The target is a DUF5082 domain-containing protein from Bacillaceae.

Target sequence: MSVEIMRSRVQSTENFIETANDKINRLRACRARLMGQEITMAHVKHTFKEPALTKDTWYGKHANEFDAEREAEVVNSYNDLLNEVGETIEKATREIQSTQEVINHQHSLLSDYRIGLERAIEREKER

Starting minibinder: SLKEMLKKLVRLVKKLINLIIELIKETDDEEQKKKYKDIIKLAKKVLKNYIKHALIITGEDKNN

Predicted complex (target, then binder):
């Protein structure tokens, strides 16, 4: 295999690794922020039980008529969103792991291609 | 207060939507992109539900 072909393989593999590492960095940063969001949203969920949502806050007027509908619309959709944030963090974790495994394989290929390049250069020196 | 909770929820929802948009940019899977877009829709629904609730509590839903 020619030196030119082996140089191209080395370069292409190096470029792939660089791009994949950049993606991992962006995914890790996004996941870290999502984890902070999940914690904050869990804390905010507790404040939904504050007096602003209780029967006493309503002064007894419409509280009974709206309590079940209000809780279903607000609490359930918020809980659904919080669950989706948790699932998204898990998906980001799996994508990071999968991309890292691809990078690790590419490093093994790069090592092989660099040896192949060395051998191709040696062959060109020989008669 | 309800007003301060609304402000906090708006900030949380905006930050979450921006983070989900960043994840959409990183995924090649069209089915996963659709799931992320559905999360954005759910985030907007959460905010809409809370605003509707806040208007009812404060009595600002005054069209009779």
């Amino acid at each position: 295999m020619s030196v030119e072909i082996m140089r191209s393989r080395v370069q292409s593999t190096e470029n792939f690794i660089e791009t994949a590492n950049d993606k991992i960095n962006r995914l890790r940063a996004c996941r870290a922020r999502l984890m902070g969001q999940e914690i904050t949203m869990a804390h905010v969920k507790h404040t939904f039980k504050e007096p602003a949502l209780t029967k006493d806050t309503w002064y007894g007027k419409h509280a009974n008529e709206f309590d079940a509908e209000r809780e279903a619309e607000v609490v359930n959709s918020y809980n659904d969103l919080l669950n989706e944030v948790g699932e998204t963090i898990e998906k980001a974790t799996r994508e990071i792991q999968s991309t890292q495994e691809v990078i690790n394989h590419q490093h093994s290929l790069l090592s092989d291609y660099r040896i192949g390049l060395e051998r191709a250069i040696e062959r060109e020196k020989e008669r | 207060s309800l007003k301060e909770m609304l402000k906090k929820l708006v900030r949380l929802v905006k930050k979450l939507i921006n983070l989900i948009i960043e994840l959409i940019k990183e995924t090649d899977d069209e089915e996963q992109k659709k799931k992320y877009k559905d999360i954005i829709k759910l985030a907007k629904k959460v905010l809409k539900n809370y605003i509707k609730h806040a208007l009812i509590i404060t009595g600002e839903d005054k069209n009779n």

All structures and binding changes described here are computed predictions rather than measurements.

## Round 1: K52M

Q: Lys52, on the binder's second helix, forms a salt bridge with the target's Glu73. What does K52M do?

A: The predicted effect is neutral, and the starting design remains the current lead. The uncharged methionine finds no lasting partner, which suggests that the salt bridge contributes little.

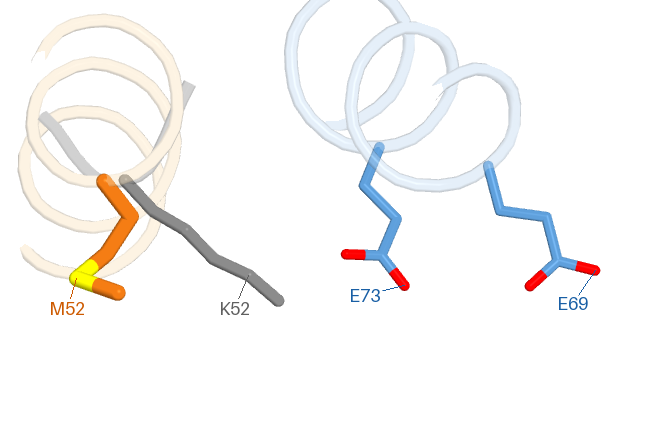
K52M is shown with the old side chain in gray, the new one in orange, and the target's Glu69 and Glu73 in blue. In every panel, a dashed line is a polar contact in that particular model; the text counts only contacts that most of the models share.

## Round 2: A43I

Q: Ala43, on the binder's second helix, rests against the target's Leu81. How does the larger side chain of A43I fare?

A: It comes out far behind in the prediction. Ile43 still meets Leu81, and binder Glu22 gains a salt bridge to target Arg33. The branched side chain probably needs more room than this spot offers.

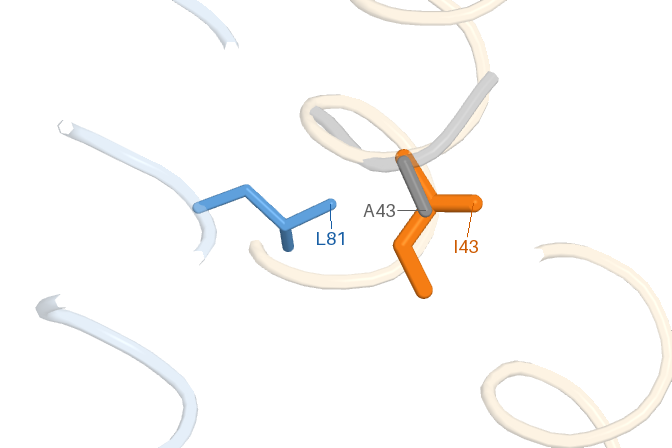
A43I is shown beside the target's Leu81.

## Round 3: I56F

Q: Late in the binder's second helix, Ile56 lies against the target's Trp58. What follows from I56F?

A: The substitution is predicted to impair binding severely. Phe56 contacts target Glu65 instead, and the bridge from binder Glu22 to target Arg33 appears again. Trading a large hydrophobic partner for a charged one is probably a poor exchange for a nonpolar ring.

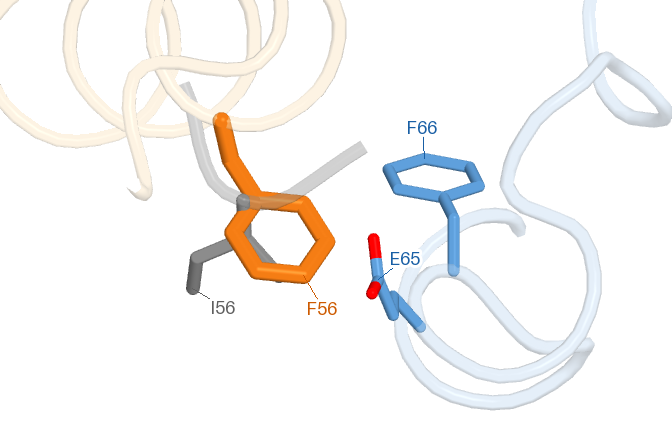
I56F appears near target Glu65 and Phe66, with the old binder laid onto the new pose.

## Round 4: L12N

Q: Leu12, on the binder's first helix, touches the target's Thr40. What happens with L12N, similar in size but polar?

A: The predicted effect is strongly negative. The binder can no longer be placed reliably, so its new contacts are unknown. A likely cause is that an amide is costly to bury where leucine fits without needing hydrogen bonds.

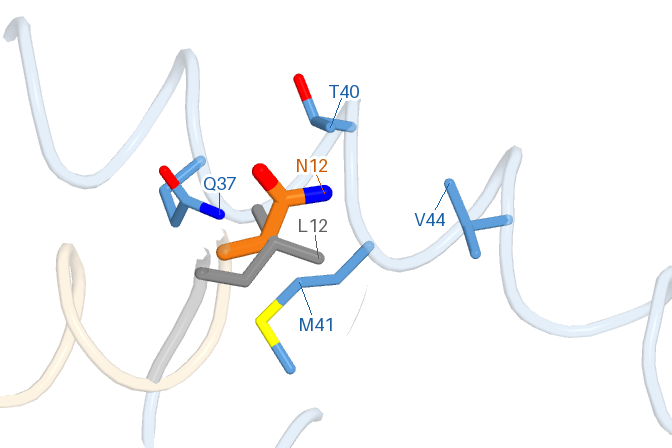
L12N is shown with target Gln37, Thr40, Met41 and Val44.

## Round 5: V46L

Q: Val46, midway along the binder's second helix, nestles among the target's Ser77, Tyr78 and Leu81. What does one more carbon do in V46L?

A: It is expected to hurt. Leu46 keeps Ser77 and Tyr78 but loses Leu81, while binder Asn49 parts from target Val74. Both side chains are hydrophobic, so shape is the likely issue, with compact valine fitting more closely.

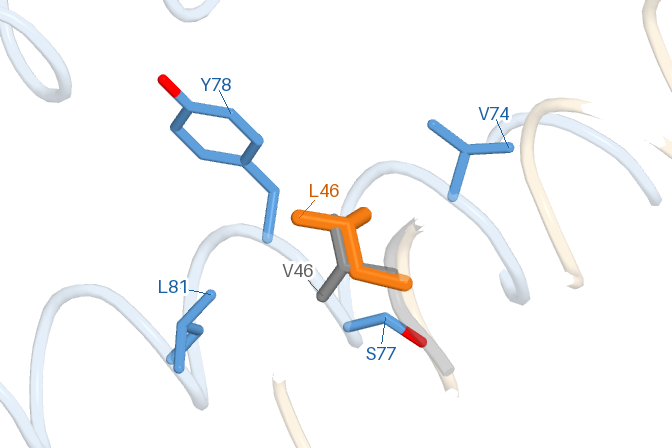
V46L is shown among target Val74, Ser77, Tyr78 and Leu81.

## Round 6: I39H

Q: Ile39, on the binder's second helix, leans on the target's Glu84. How does I39H compare with the current lead?

A: It falls far behind in the prediction, with no dependable binding arrangement. Isoleucine may be covering the nonpolar stem of the glutamate, a job that suits a polar ring poorly. A charged neighbor does not necessarily call for a polar partner.

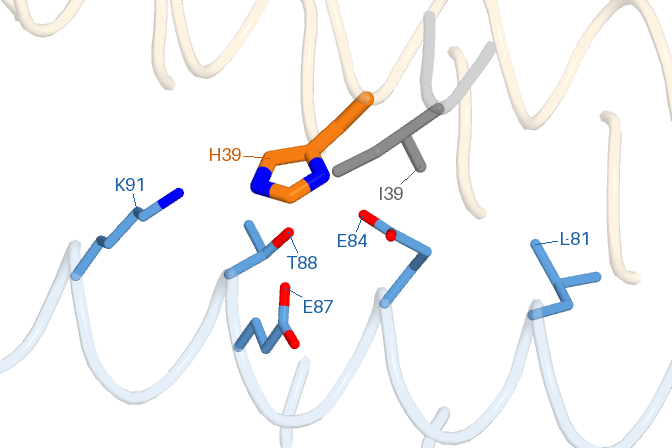
I39H is shown with target Leu81, Glu84, Glu87, Thr88 and Lys91.

## Round 7: E26Q

Q: Glu26, late in the binder's first helix, touches the target's Arg26 and Leu27 and forms a salt bridge with that arginine. What is the effect of E26Q?

A: It is expected to hurt badly, and the binder's placement becomes uncertain. Glutamine has nearly the same shape without the charge, so this salt bridge appears to be an important anchor.

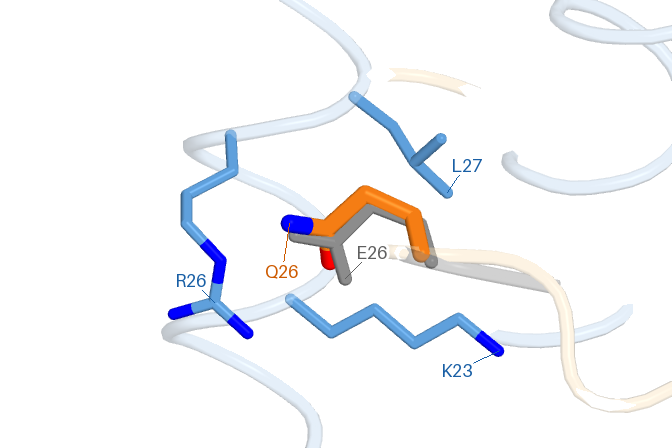
The E26Q variant is laid onto the earlier design's pose, beside target Lys23, Arg26 and Leu27.

## Round 8: E60V

Q: Glu60, near the end of the binder's second helix, has no stable contact with the target. What does E60V do?

A: It is predicted to improve binding, and the variant becomes the current lead. Val60 has no stable partner either, so the contacts do not explain the gain.

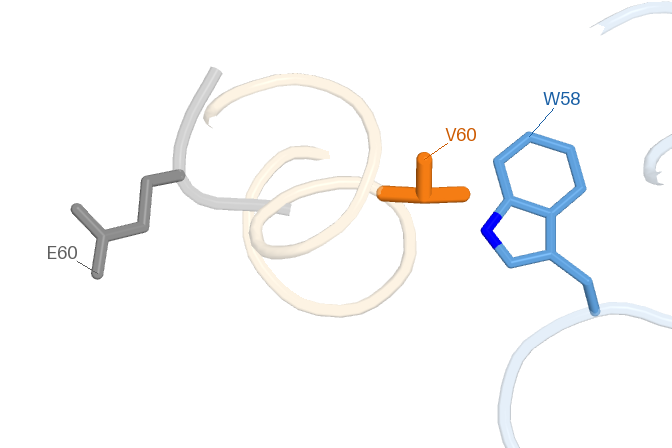
E60V appears with target Trp58, with the old binder laid onto the new pose.

## Round 9: K15I

Q: Lys15, on the binder's first helix, only grazes the target's Gln37. How does K15I fare?

A: It comes out ahead in the prediction, making E60V+K15I the current lead. Ile15 settles against Gln37. A stiffer, nonpolar side chain plausibly offers a steadier packing surface than flexible, charged lysine.

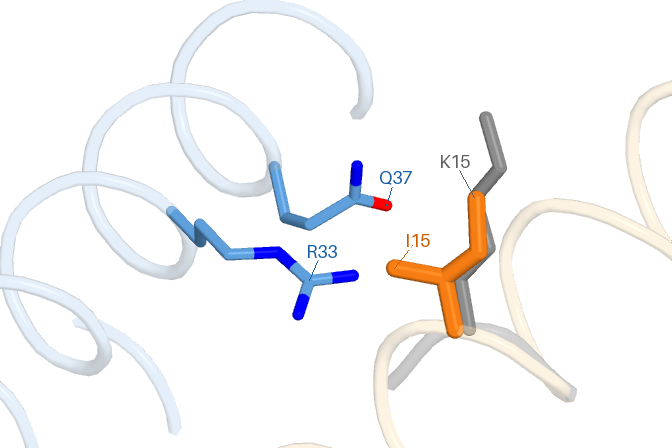
K15I is shown beside target Arg33 and Gln37.

## Round 10: M5S

Q: Met5, early in the binder's first helix, rests on the target's Thr47. What happens when M5S shortens it?

A: Predicted binding is about the same, so the current lead stands. Ser5 merely brushes target Thr47 and Phe48. Binder Lys8 now reaches target Val44, and binder Leu12 trades target Met41 for Thr40 and Phe48, which may offset the loss.

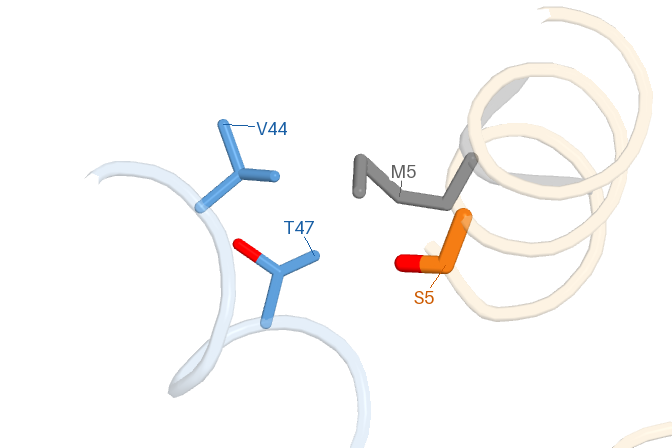
M5S is shown with target Val44 and Thr47.

## Round 11: I57L

Q: In the current lead, Ile57 of the second helix lies against the target's Arg70. What comes of moving its branch with I57L?

A: The variant comes out level in the prediction and is not kept. Leu57 only skims target Asp67, while binder Lys52 loses its bridge to target Glu73 and sits near the similarly charged Arg70. The exact packing here seems to matter little.

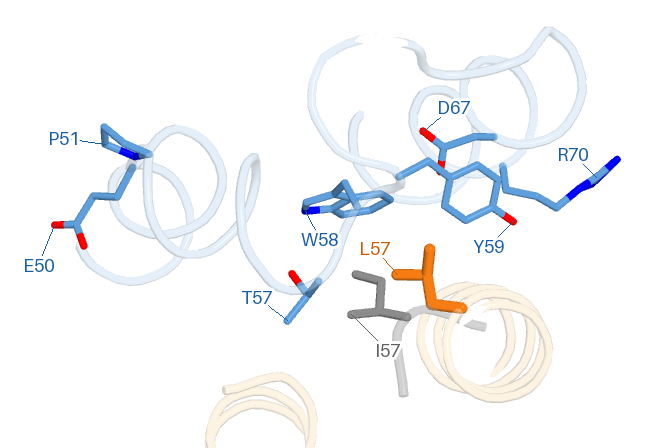
I57L is shown with target residues including Trp58, Asp67 and Arg70.

## Round 12: Q32T

Q: Gln32, early in the binder's second helix, touches and hydrogen-bonds to the target's Lys91. What does Q32T change?

A: It is expected neither to help nor to hurt, and Gln32 stays. The shorter threonine loses Lys91, and binder Lys52 loses its bridge. New contacts may compensate: binder Lys35 pairs with target Glu84 and leaves the like charge of Lys91, while binder Leu23 and Tyr36 meet target Leu34 and Thr88, respectively.

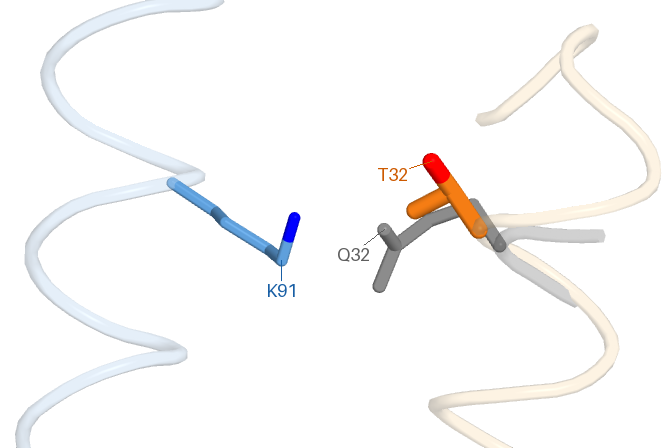
Q32T is shown beside target Lys91.

## Round 13: E22Q

Q: Glu22, on the binder's first helix, makes only glancing contact with the target's Cys30. What follows when E22Q removes its charge?

A: The predicted effect is negligible, leaving the current lead in place. Gln22 lightly brushes target Cys30 and Arg33. Farther off, binder Asn49 and Lys52 release target Glu73, while binder His53 and Ile56 gain target Glu71 and Arg70, respectively. The charge at position 22 appears dispensable.

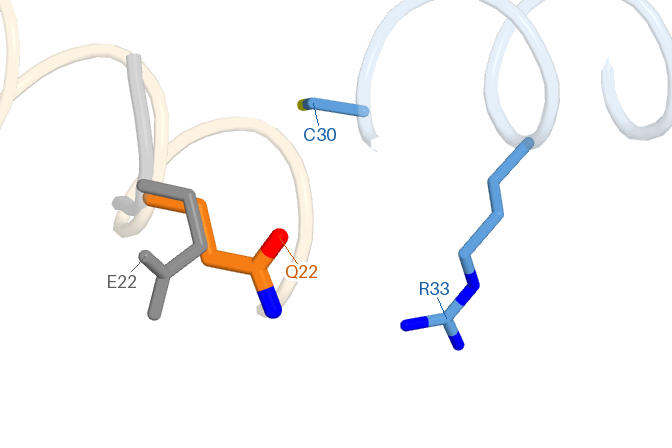
E22Q is shown with target Cys30 and Arg33.

## Round 14: D61E

Q: Asp61, toward the end of the binder's second helix, has no regular partner on the target. How does D61E compare?

A: It comes out even in the prediction and is not adopted. Glu61 also lacks a partner, so the same charge on a longer side chain presumably changes little.

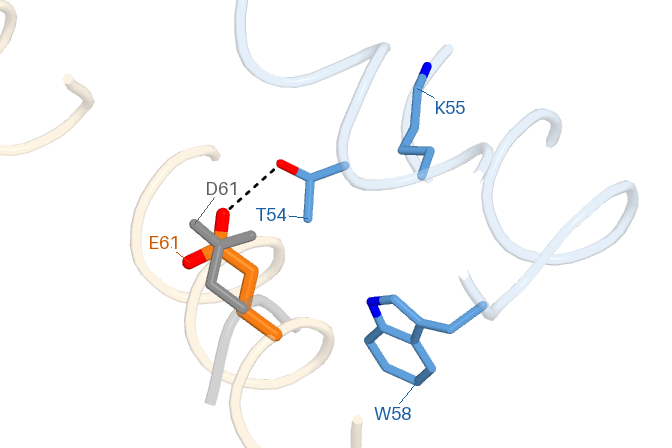
D61E is shown with target Thr54, Lys55 and Trp58.

## Round 15: L23H

Q: Leu23, on the binder's first helix, sits against the target's Cys30. What is the effect of L23H?

A: It is predicted to impair binding greatly. His23 touches target Cys30 and Leu34, but binder Leu19 loses Cys30 and binder Met5 loses target Thr47. Binder Leu12 and Leu16 pick up target Gln37, and Leu16 also reaches target Met41. A polar ring in this hydrophobic patch probably shifts the helix into a poorer fit, despite the new contacts.

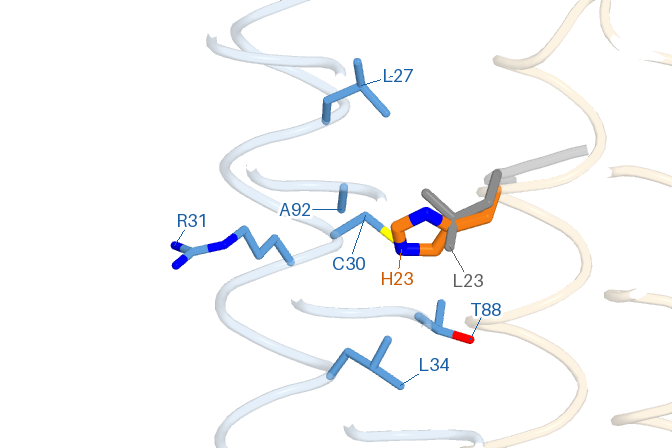
L23H is shown among target residues including Leu27, Cys30 and Leu34.

## Round 16: A43Y

Q: The binder's Ala43 still faces the target's Leu81. What does an aromatic ring do there in A43Y?

A: The predicted effect is sharply negative, and no trustworthy pose emerges. Together with A43I, this suggests that the helices approach too closely here for a bulky side chain.

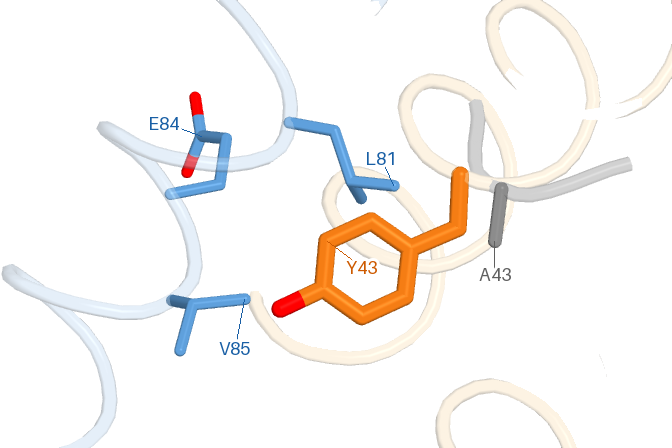
The A43Y variant is laid onto the earlier design's pose, near target Leu81, Glu84 and Val85.

## Round 17: N49L

Q: Asn49, on the binder's second helix, touches the target's Glu73 and Val74 and hydrogen-bonds to its Ser77 and the Glu73 backbone. How does N49L fare?

A: Predicted binding is essentially unchanged, and Asn49 stays. Leu49 retains only the packing against Glu73, and binder Lys52 loses its bridge. The hydrogen bonds may bring little net benefit because water can satisfy the same groups.

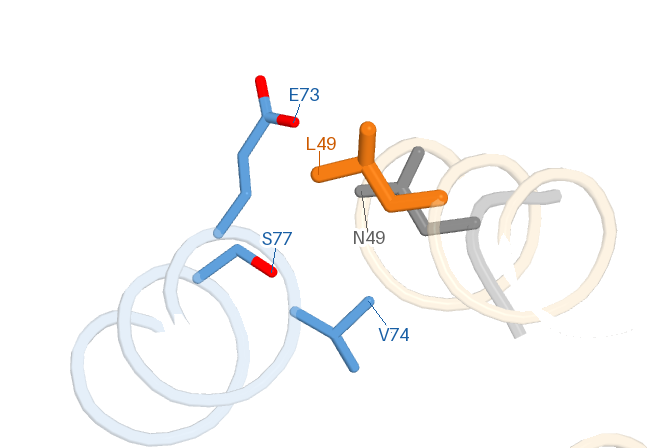
N49L is shown with target Glu73, Val74 and Ser77.

## The resulting design

The best design is K15I+E60V, which comes out far ahead of the start in the prediction.

Final sequence: SLKEMLKKLVRLVKILINLIIELIKETDDEEQKKKYKDIIKLAKKVLKNYIKHALIITGVDKNN

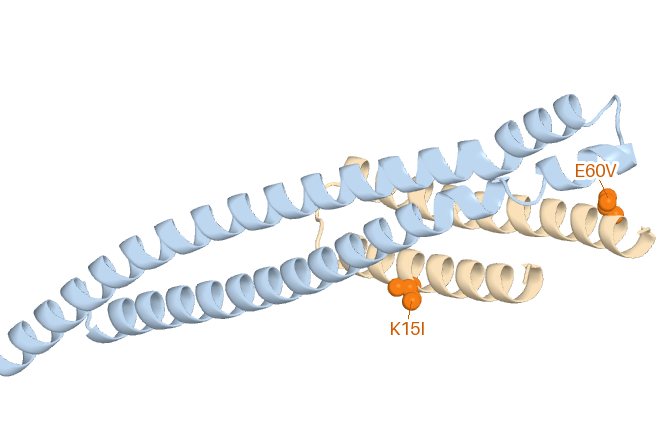
The final complex shows the target in pale blue, the binder in pale orange, and the K15I+E60V side chains as orange spheres.

The predictions favor a binder with a largely hydrophobic face across two helices. On the first, they favor nonpolar Leu12, Ile15 and Leu23, against target Met41, Gln37 and Cys30, plus a negative charge at binder position 26 to pair with target Arg26. Binder Leu9, Leu16 and Leu19 also line the interface but are untested.

On the second helix, they favor closely fitted shapes: Ile39 against target Glu84, small Ala43 and compact Val46 around target Leu81, and isoleucine over phenylalanine at position 56. Valine is preferred to glutamate at position 60, for unclear reasons. Binder positions 5, 22, 32, 49, 52, 57 and 61 each tolerate the one substitution tried. The changes to avoid, by these predictions, are polar side chains at binder positions 12, 23 and 39, extra bulk at 43, 46 and 56, and loss of the charge at 26.